# Designing a minibinder against methylthioribose-1-phosphate isomerase

The site on this bacterial methylthioribose-1-phosphate isomerase is a patch of mostly hydrophobic β-strand side chains, edged by loops and a few polar groups. A binder has to cover the greasy surface closely without stranding those groups away from water. Here a 71-residue minibinder meets it with two helices.

Target sequence: MILGGDRVAANGDVANKLGTFALSVICKAYGVPFYSVVPVSTIDFSINDGSAIPIEEREAEEVTHVQGVQVAPSGMQVYNPAFDVTPHQNITGIITEKGIMYPPFKENIERIRNGETL

Starting binder: GSDGIIKIIEILDGAGAAKLVAKLAFTYNYEEDPEKKREKLEKVLEEFKKDHPDLYDEAMAALDKYFEENQ

All structures are computer models, and the binding outcomes drawn from them are predictions rather than measurements. Each step makes a change to the incumbent, the best design so far, and is judged against it. Changes always refer to binder residues.

## The contacts with target Ile100 and Tyr35

Step 1, V21G in helix 2, improves predicted binding. Binder Val21 rests against target Ile100, whereas glycine has no side chain and keeps no lasting contact. Binder Ile6 also loses touch with target Pro33. These losses do not explain the gain, though removing bulk may let the helix settle differently. V21G is carried forward.

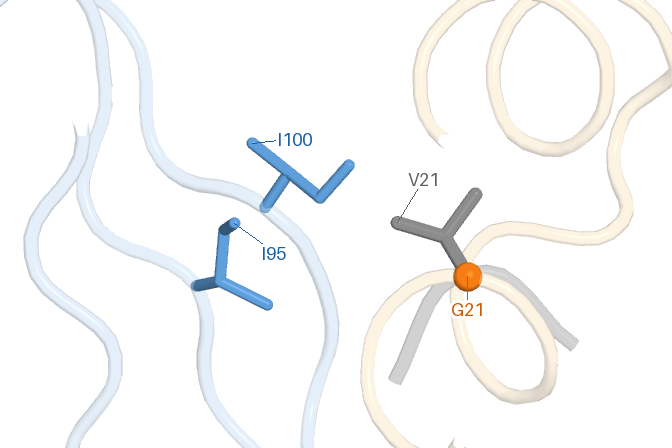
V21G near target Ile95 and Ile100, with the old side chain in gray, the new one in orange and target residues in blue. Dashes in these pictures mark polar contacts in a single prediction; the text counts only contacts that most of the models share.

In step 2, E10Q in helix 1 outperforms the incumbent in silico. Both glutamate and glutamine hydrogen-bond to target Tyr35, but the amide does so without a charge, which may be easier to accommodate beside a hydrophobic patch. Binder Ile6 regains target Pro33, and binder Tyr30 now lies against target Val37 and hydrogen-bonds to its backbone. The incumbent becomes V21G/E10Q.

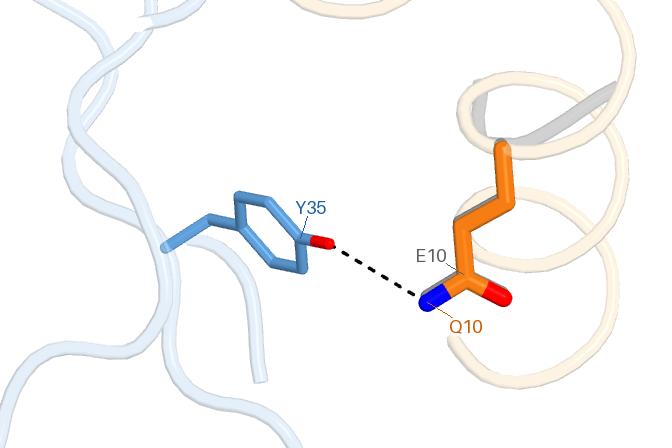
E10Q beside target Tyr35.

## Around target Ile2 and Val37

Step 3 makes I6V in helix 1, and predicted binding is essentially unchanged. Binder Ile6 touches target Met1, Ile2, Pro33 and Tyr35. Valine, shorter but also β-branched, gives up only Met1, so that contact looks dispensable. The incumbent keeps isoleucine.

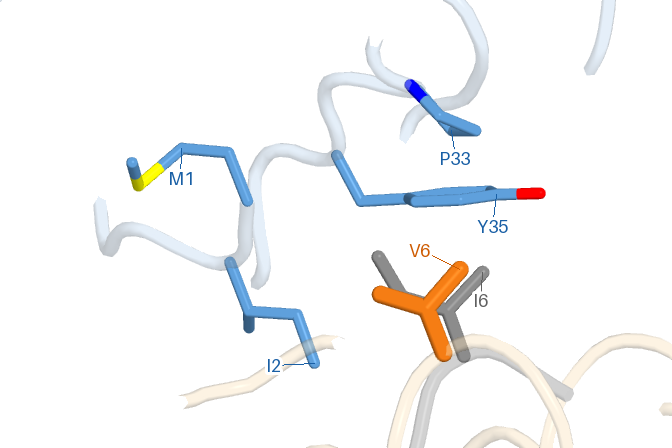
I6V among target Met1, Ile2, Pro33 and Tyr35.

Y28F in helix 2, step 4, ranks about level with the incumbent. Either ring leans on target Ile2. Helix 1 meanwhile trades contacts: binder Ile6 loses target Met1 and Pro33, Gln10 replaces Asp13 as the hydrogen-bond partner of target Tyr102, and Ile9 and Asp13 reach target Ile100 and Gly99, respectively. Gains and losses may cancel, and Tyr28 stays.

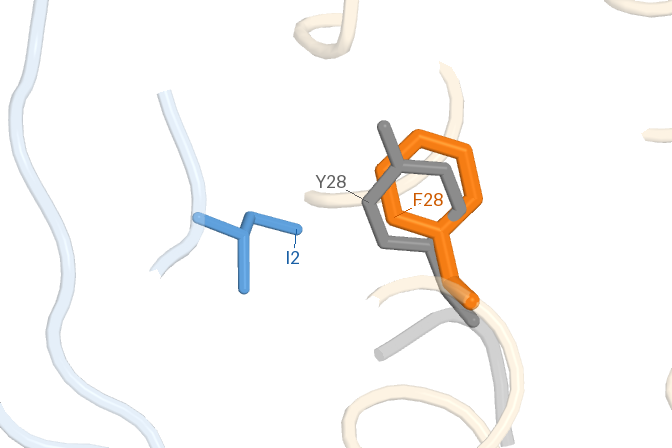
Y28F next to target Ile2.

With Y30F in helix 2, step 5, the design is far less likely to bind, by the model. Binder Tyr30 both covers target Val37 and hydrogen-bonds to its backbone. Phenylalanine lacks the hydroxyl and only grazes that residue, suggesting that the bond holds the ring in place.

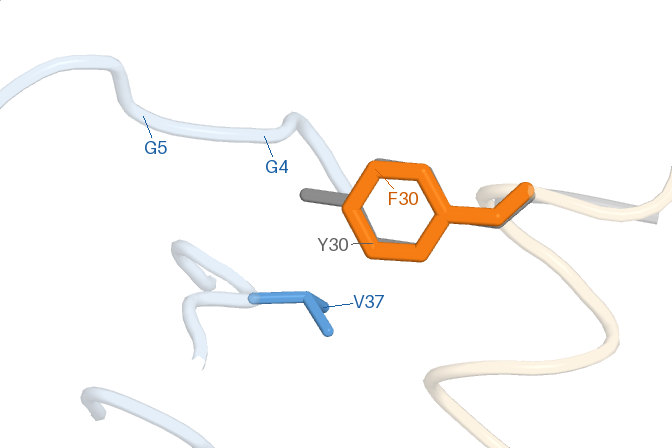
Y30F with target Gly4, Gly5 and Val37.

Step 6, A25M in helix 2, ranks far lower. The methyl group of binder Ala25 nestles against target Val37 and Ile95. With methionine, the model cannot place the binder reliably. A long side chain probably has no room where the helix approaches the strands so closely.

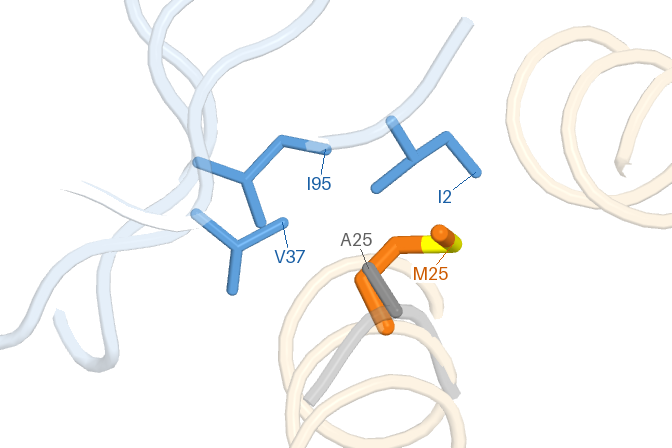
A25M with target Ile2, Val37 and Ile95.

## Along helix 1

Predicted binding falls sharply with D13M in step 7. Binder Asp13 touches target Ile100 and hydrogen-bonds to Tyr102, while the methionine variant has no dependable docked arrangement. A thioether is a poor substitute for a carboxylate as an acceptor, so lost polar pairing, added length or both may be responsible.

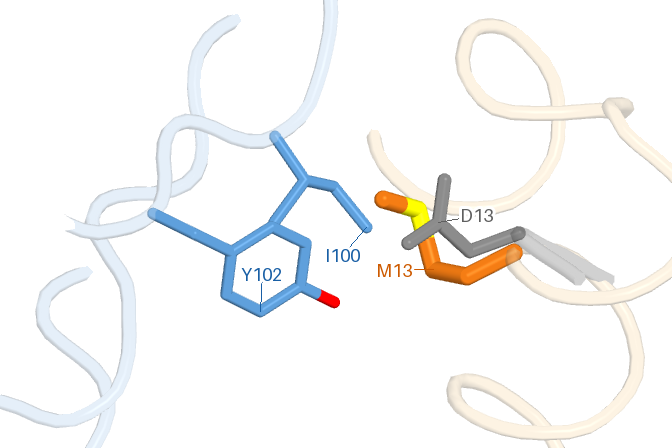
D13M, laid onto the earlier design's pose, with target Ile100 and Tyr102.

Step 8 introduces I6Y, which badly underperforms in silico. Binder Ile6 fits among target Met1, Ile2, Pro33 and Tyr35, but with tyrosine the binder's position becomes uncertain. The rigid ring is plausibly too large for this space.

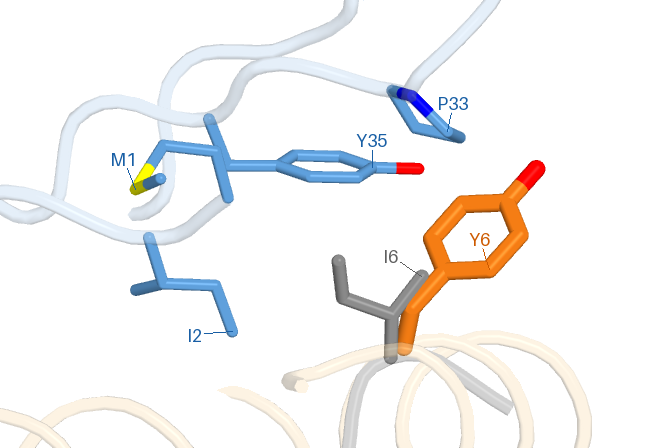
I6Y with target Met1, Ile2, Pro33 and Tyr35.

I6L, in step 9, reduces predicted binding. Of isoleucine's target partners, leucine retains only Tyr35. The binder also loses the hydrogen bond from Asp13 to target Tyr102, Phe26's contact with target Thr96 and Asn29's with target Ile2. New contacts of binder Ala22 with target Glu97 and Asn29 with target Val37 do not compensate. Since leucine matches isoleucine in size and valine is tolerated, branching near the backbone seems to matter.

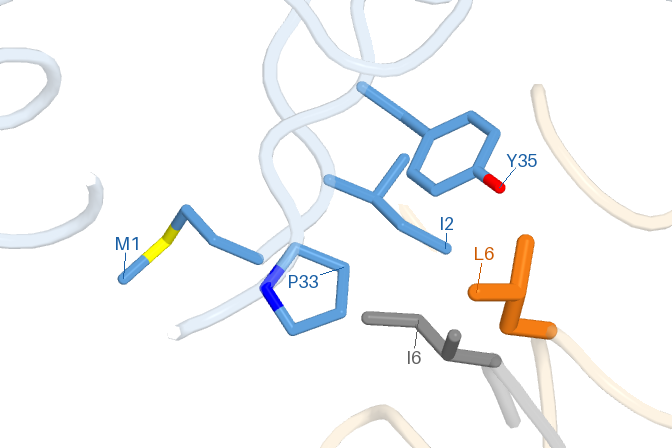
I6L with target Met1, Ile2, Pro33 and Tyr35.

At step 10, Q10D ranks well below the incumbent. Binder Gln10 hydrogen-bonds to target Tyr35, which the shorter aspartate scarcely reaches. Binder Ile9 also slips off target Ile95, and Asn29 off target Ile2. Glutamate is charged too and can make the bond, so short reach probably adds to any cost of charge.

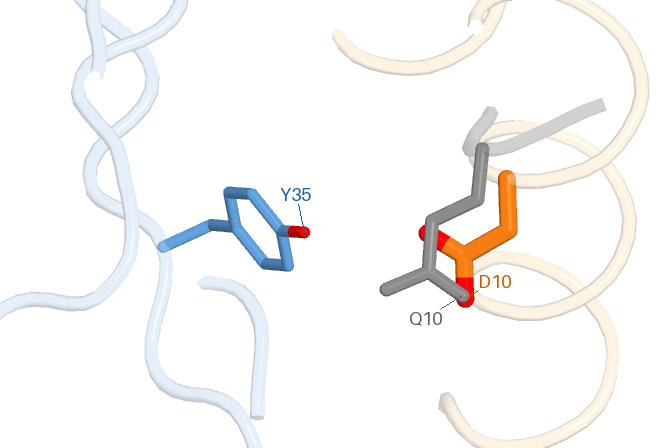
Q10D beside target Tyr35.

## The start of helix 1

Step 11, S2F, leaves the design less likely to bind, by the model. Binder Ser2 hydrogen-bonds to the backbone of target Met1 and touches target Ile2. Phenylalanine gives up the bond and spreads over target Met1, Ile2, Pro33 and Tyr35. It appears to displace its neighbors, as binder Ile5 loses target Ile2 and Ile6 loses target Met1 and Pro33. New contacts farther along the helix, with target Gly99, Ile100 and Tyr102, do not offset this.

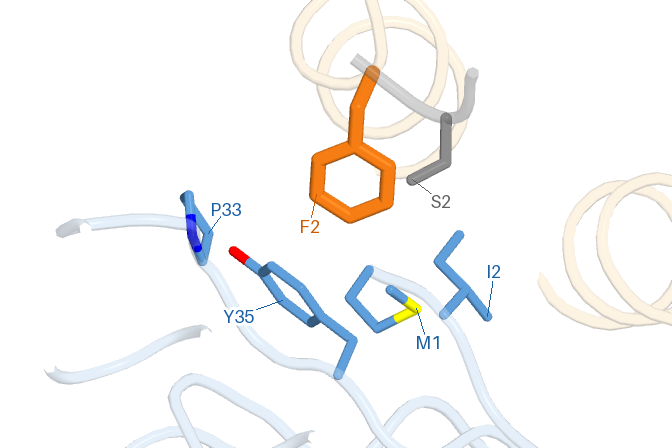
S2F with target Met1, Ile2, Pro33 and Tyr35.

S2T follows in step 12 and greatly reduces predicted binding. Threonine preserves both the bond to target Met1 and the contact with target Ile2. The only loss is the distant packing of binder Tyr30 against target Val37, so the local contacts leave the size of the drop unexplained.

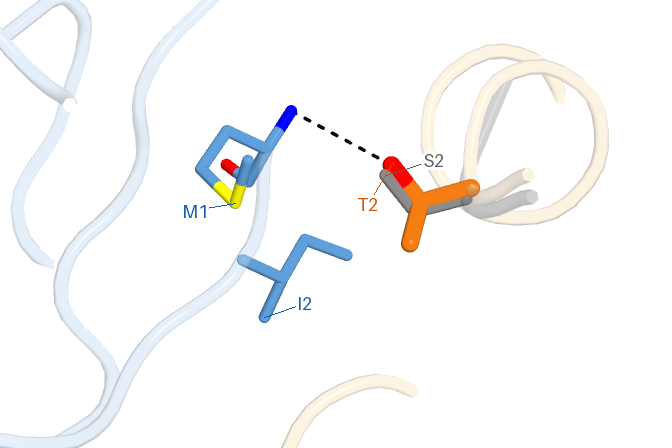
S2T beside target Met1 and Ile2.

In step 13, S2I underperforms by a wide margin in silico. The new isoleucine touches target Met1 and Ile2 but cannot make serine's hydrogen bond. Binder Ile6 loses target Met1, and Tyr30 again loses its packing against target Val37. Threonine and isoleucine both fare worse than the larger phenylalanine, which suggests that β-branching is especially awkward here.

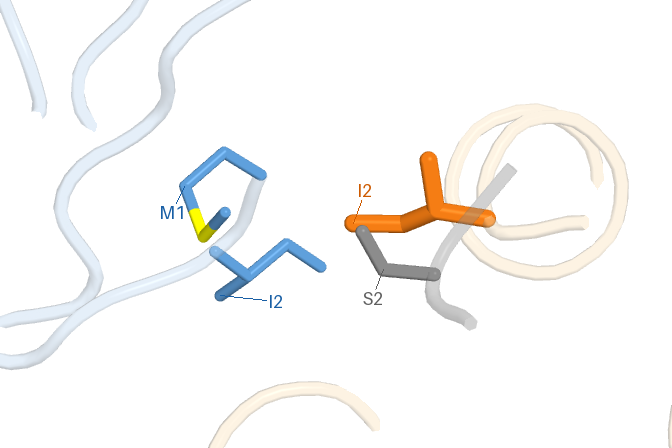
S2I beside target Met1 and Ile2.

## The face of helix 2

Step 14 is A25E, and it ranks far lower. In place of alanine's snug contact with target Val37 and Ile95, the model finds no trustworthy binding geometry. As with methionine, crowding is the likely cause, perhaps compounded by burying a charge among hydrocarbons.

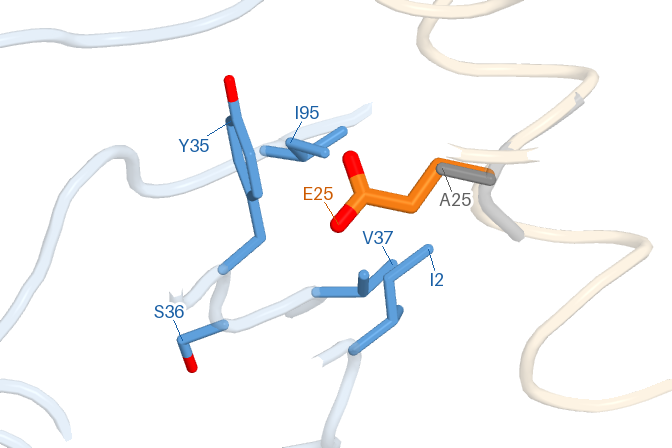
A25E, laid onto the earlier design's pose, with target Ile2, Tyr35, Ser36, Val37 and Ile95.

N29V, step 15, makes the design more likely to bind, by the model. Binder Asn29 touches only target Ile2, while valine extends to target Leu3 and Val37 as well. A nonpolar side chain of similar size probably suits these aliphatic neighbors better than an amide that needs hydrogen-bond partners. The incumbent becomes V21G/E10Q/N29V.

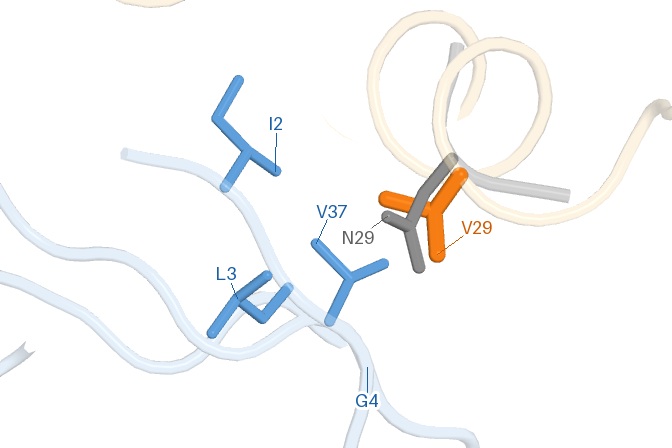
N29V with target Ile2, Leu3, Gly4 and Val37.

Step 16 applies Y28F to this new incumbent, and predicted binding is much reduced. The ring still meets target Ile2, and binder Gln10 recovers a hydrogen bond to target Tyr35 that the incumbent lacks. However, binder Ile6 loses target Met1 and Pro33, and Asp13 no longer rests against target Tyr102. The same change is neutral in step 4, so its effect appears to depend on the adjacent residue 29, for reasons the contacts do not reveal.

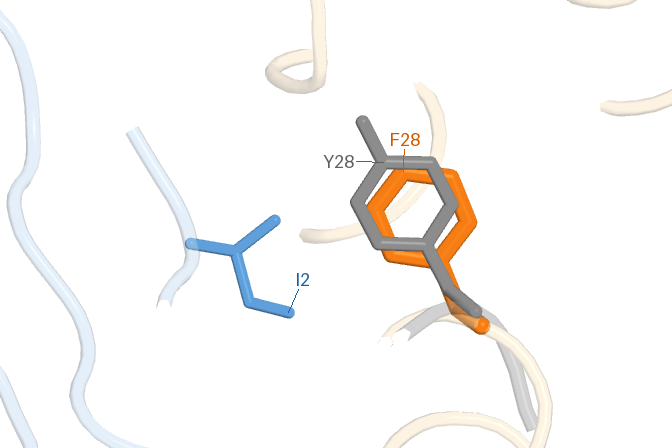
Y28F, in the design carrying Val29, next to target Ile2.

## The first turns of helix 1

D3E in step 17 makes no appreciable difference to predicted binding. Neither acid keeps a lasting contact with the target, so the extra methylene presumably just extends into solvent. Binder Asp3 stays.

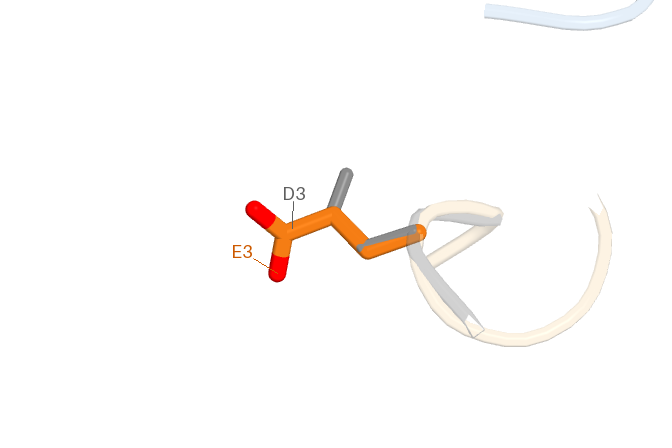
D3E, with no target residue close enough to be drawn.

Step 18, I6P, ranks far below the incumbent. Proline holds on to target Ile2 but loses Met1, Pro33 and Tyr35, and binder Ser2 also parts from target Ile2. Having no backbone NH, proline may distort the helix as well as underfill the space.

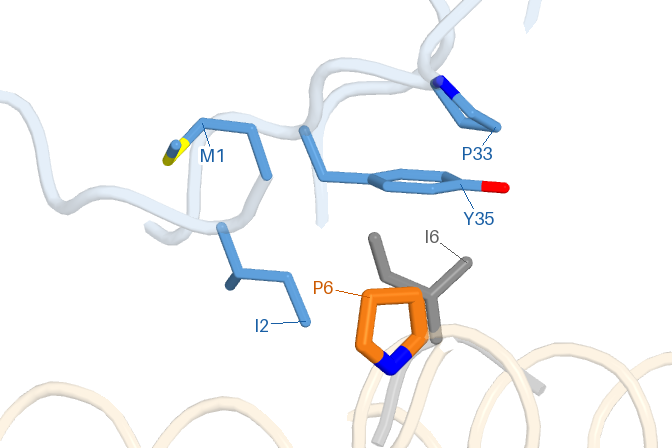
I6P with target Met1, Ile2, Pro33 and Tyr35.

## The final interface

The best design overall is V21G/E10Q/N29V. It ranks far above the starting binder, and its interface is predicted with confidence.

Final binder: GSDGIIKIIQILDGAGAAKLGAKLAFTYVYEEDPEKKREKLEKVLEEFKKDHPDLYDEAMAALDKYFEENQ

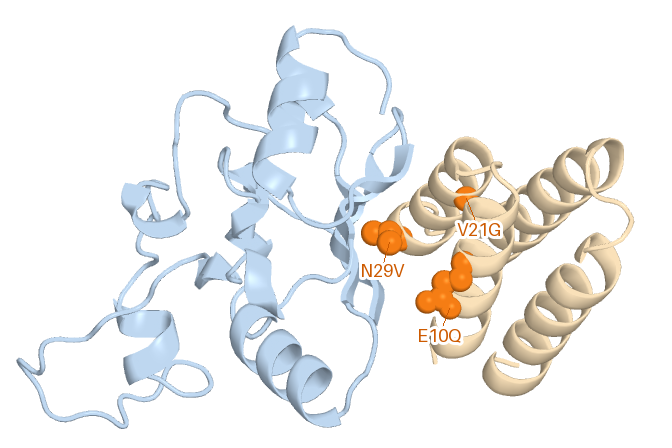
The whole final complex, with the target in pale blue, the binder in pale orange and side chains that differ from the start as orange spheres.

The predictions favor close, moderately sized nonpolar side chains over the target's strands. On helix 1, binder position 6 suits isoleucine or valine against target Ile2, Pro33 and Tyr35, but not leucine, tyrosine or proline. On helix 2, they favor alanine at 25 against target Val37 and Ile95, valine at 29 against target Ile2, Leu3 and Val37, and glycine over valine at 21. Binder Ile5, Ile9 and Phe26 complete the hydrophobic cover, though none is varied here.

Among polar residues, the model favors binder Tyr30 bonded to the backbone of target Val37, and Asp13 bonded to target Tyr102. It also prefers Ser2, Gln10 and, alongside Val29, Tyr28, although none of these shows a steady hydrogen bond to the target in the final complex. The predictions argue against enlarging binder positions 2 or 25, placing a short acid at 10, or replacing the polar groups at 13, 28 and 30 with nonpolar ones in this design.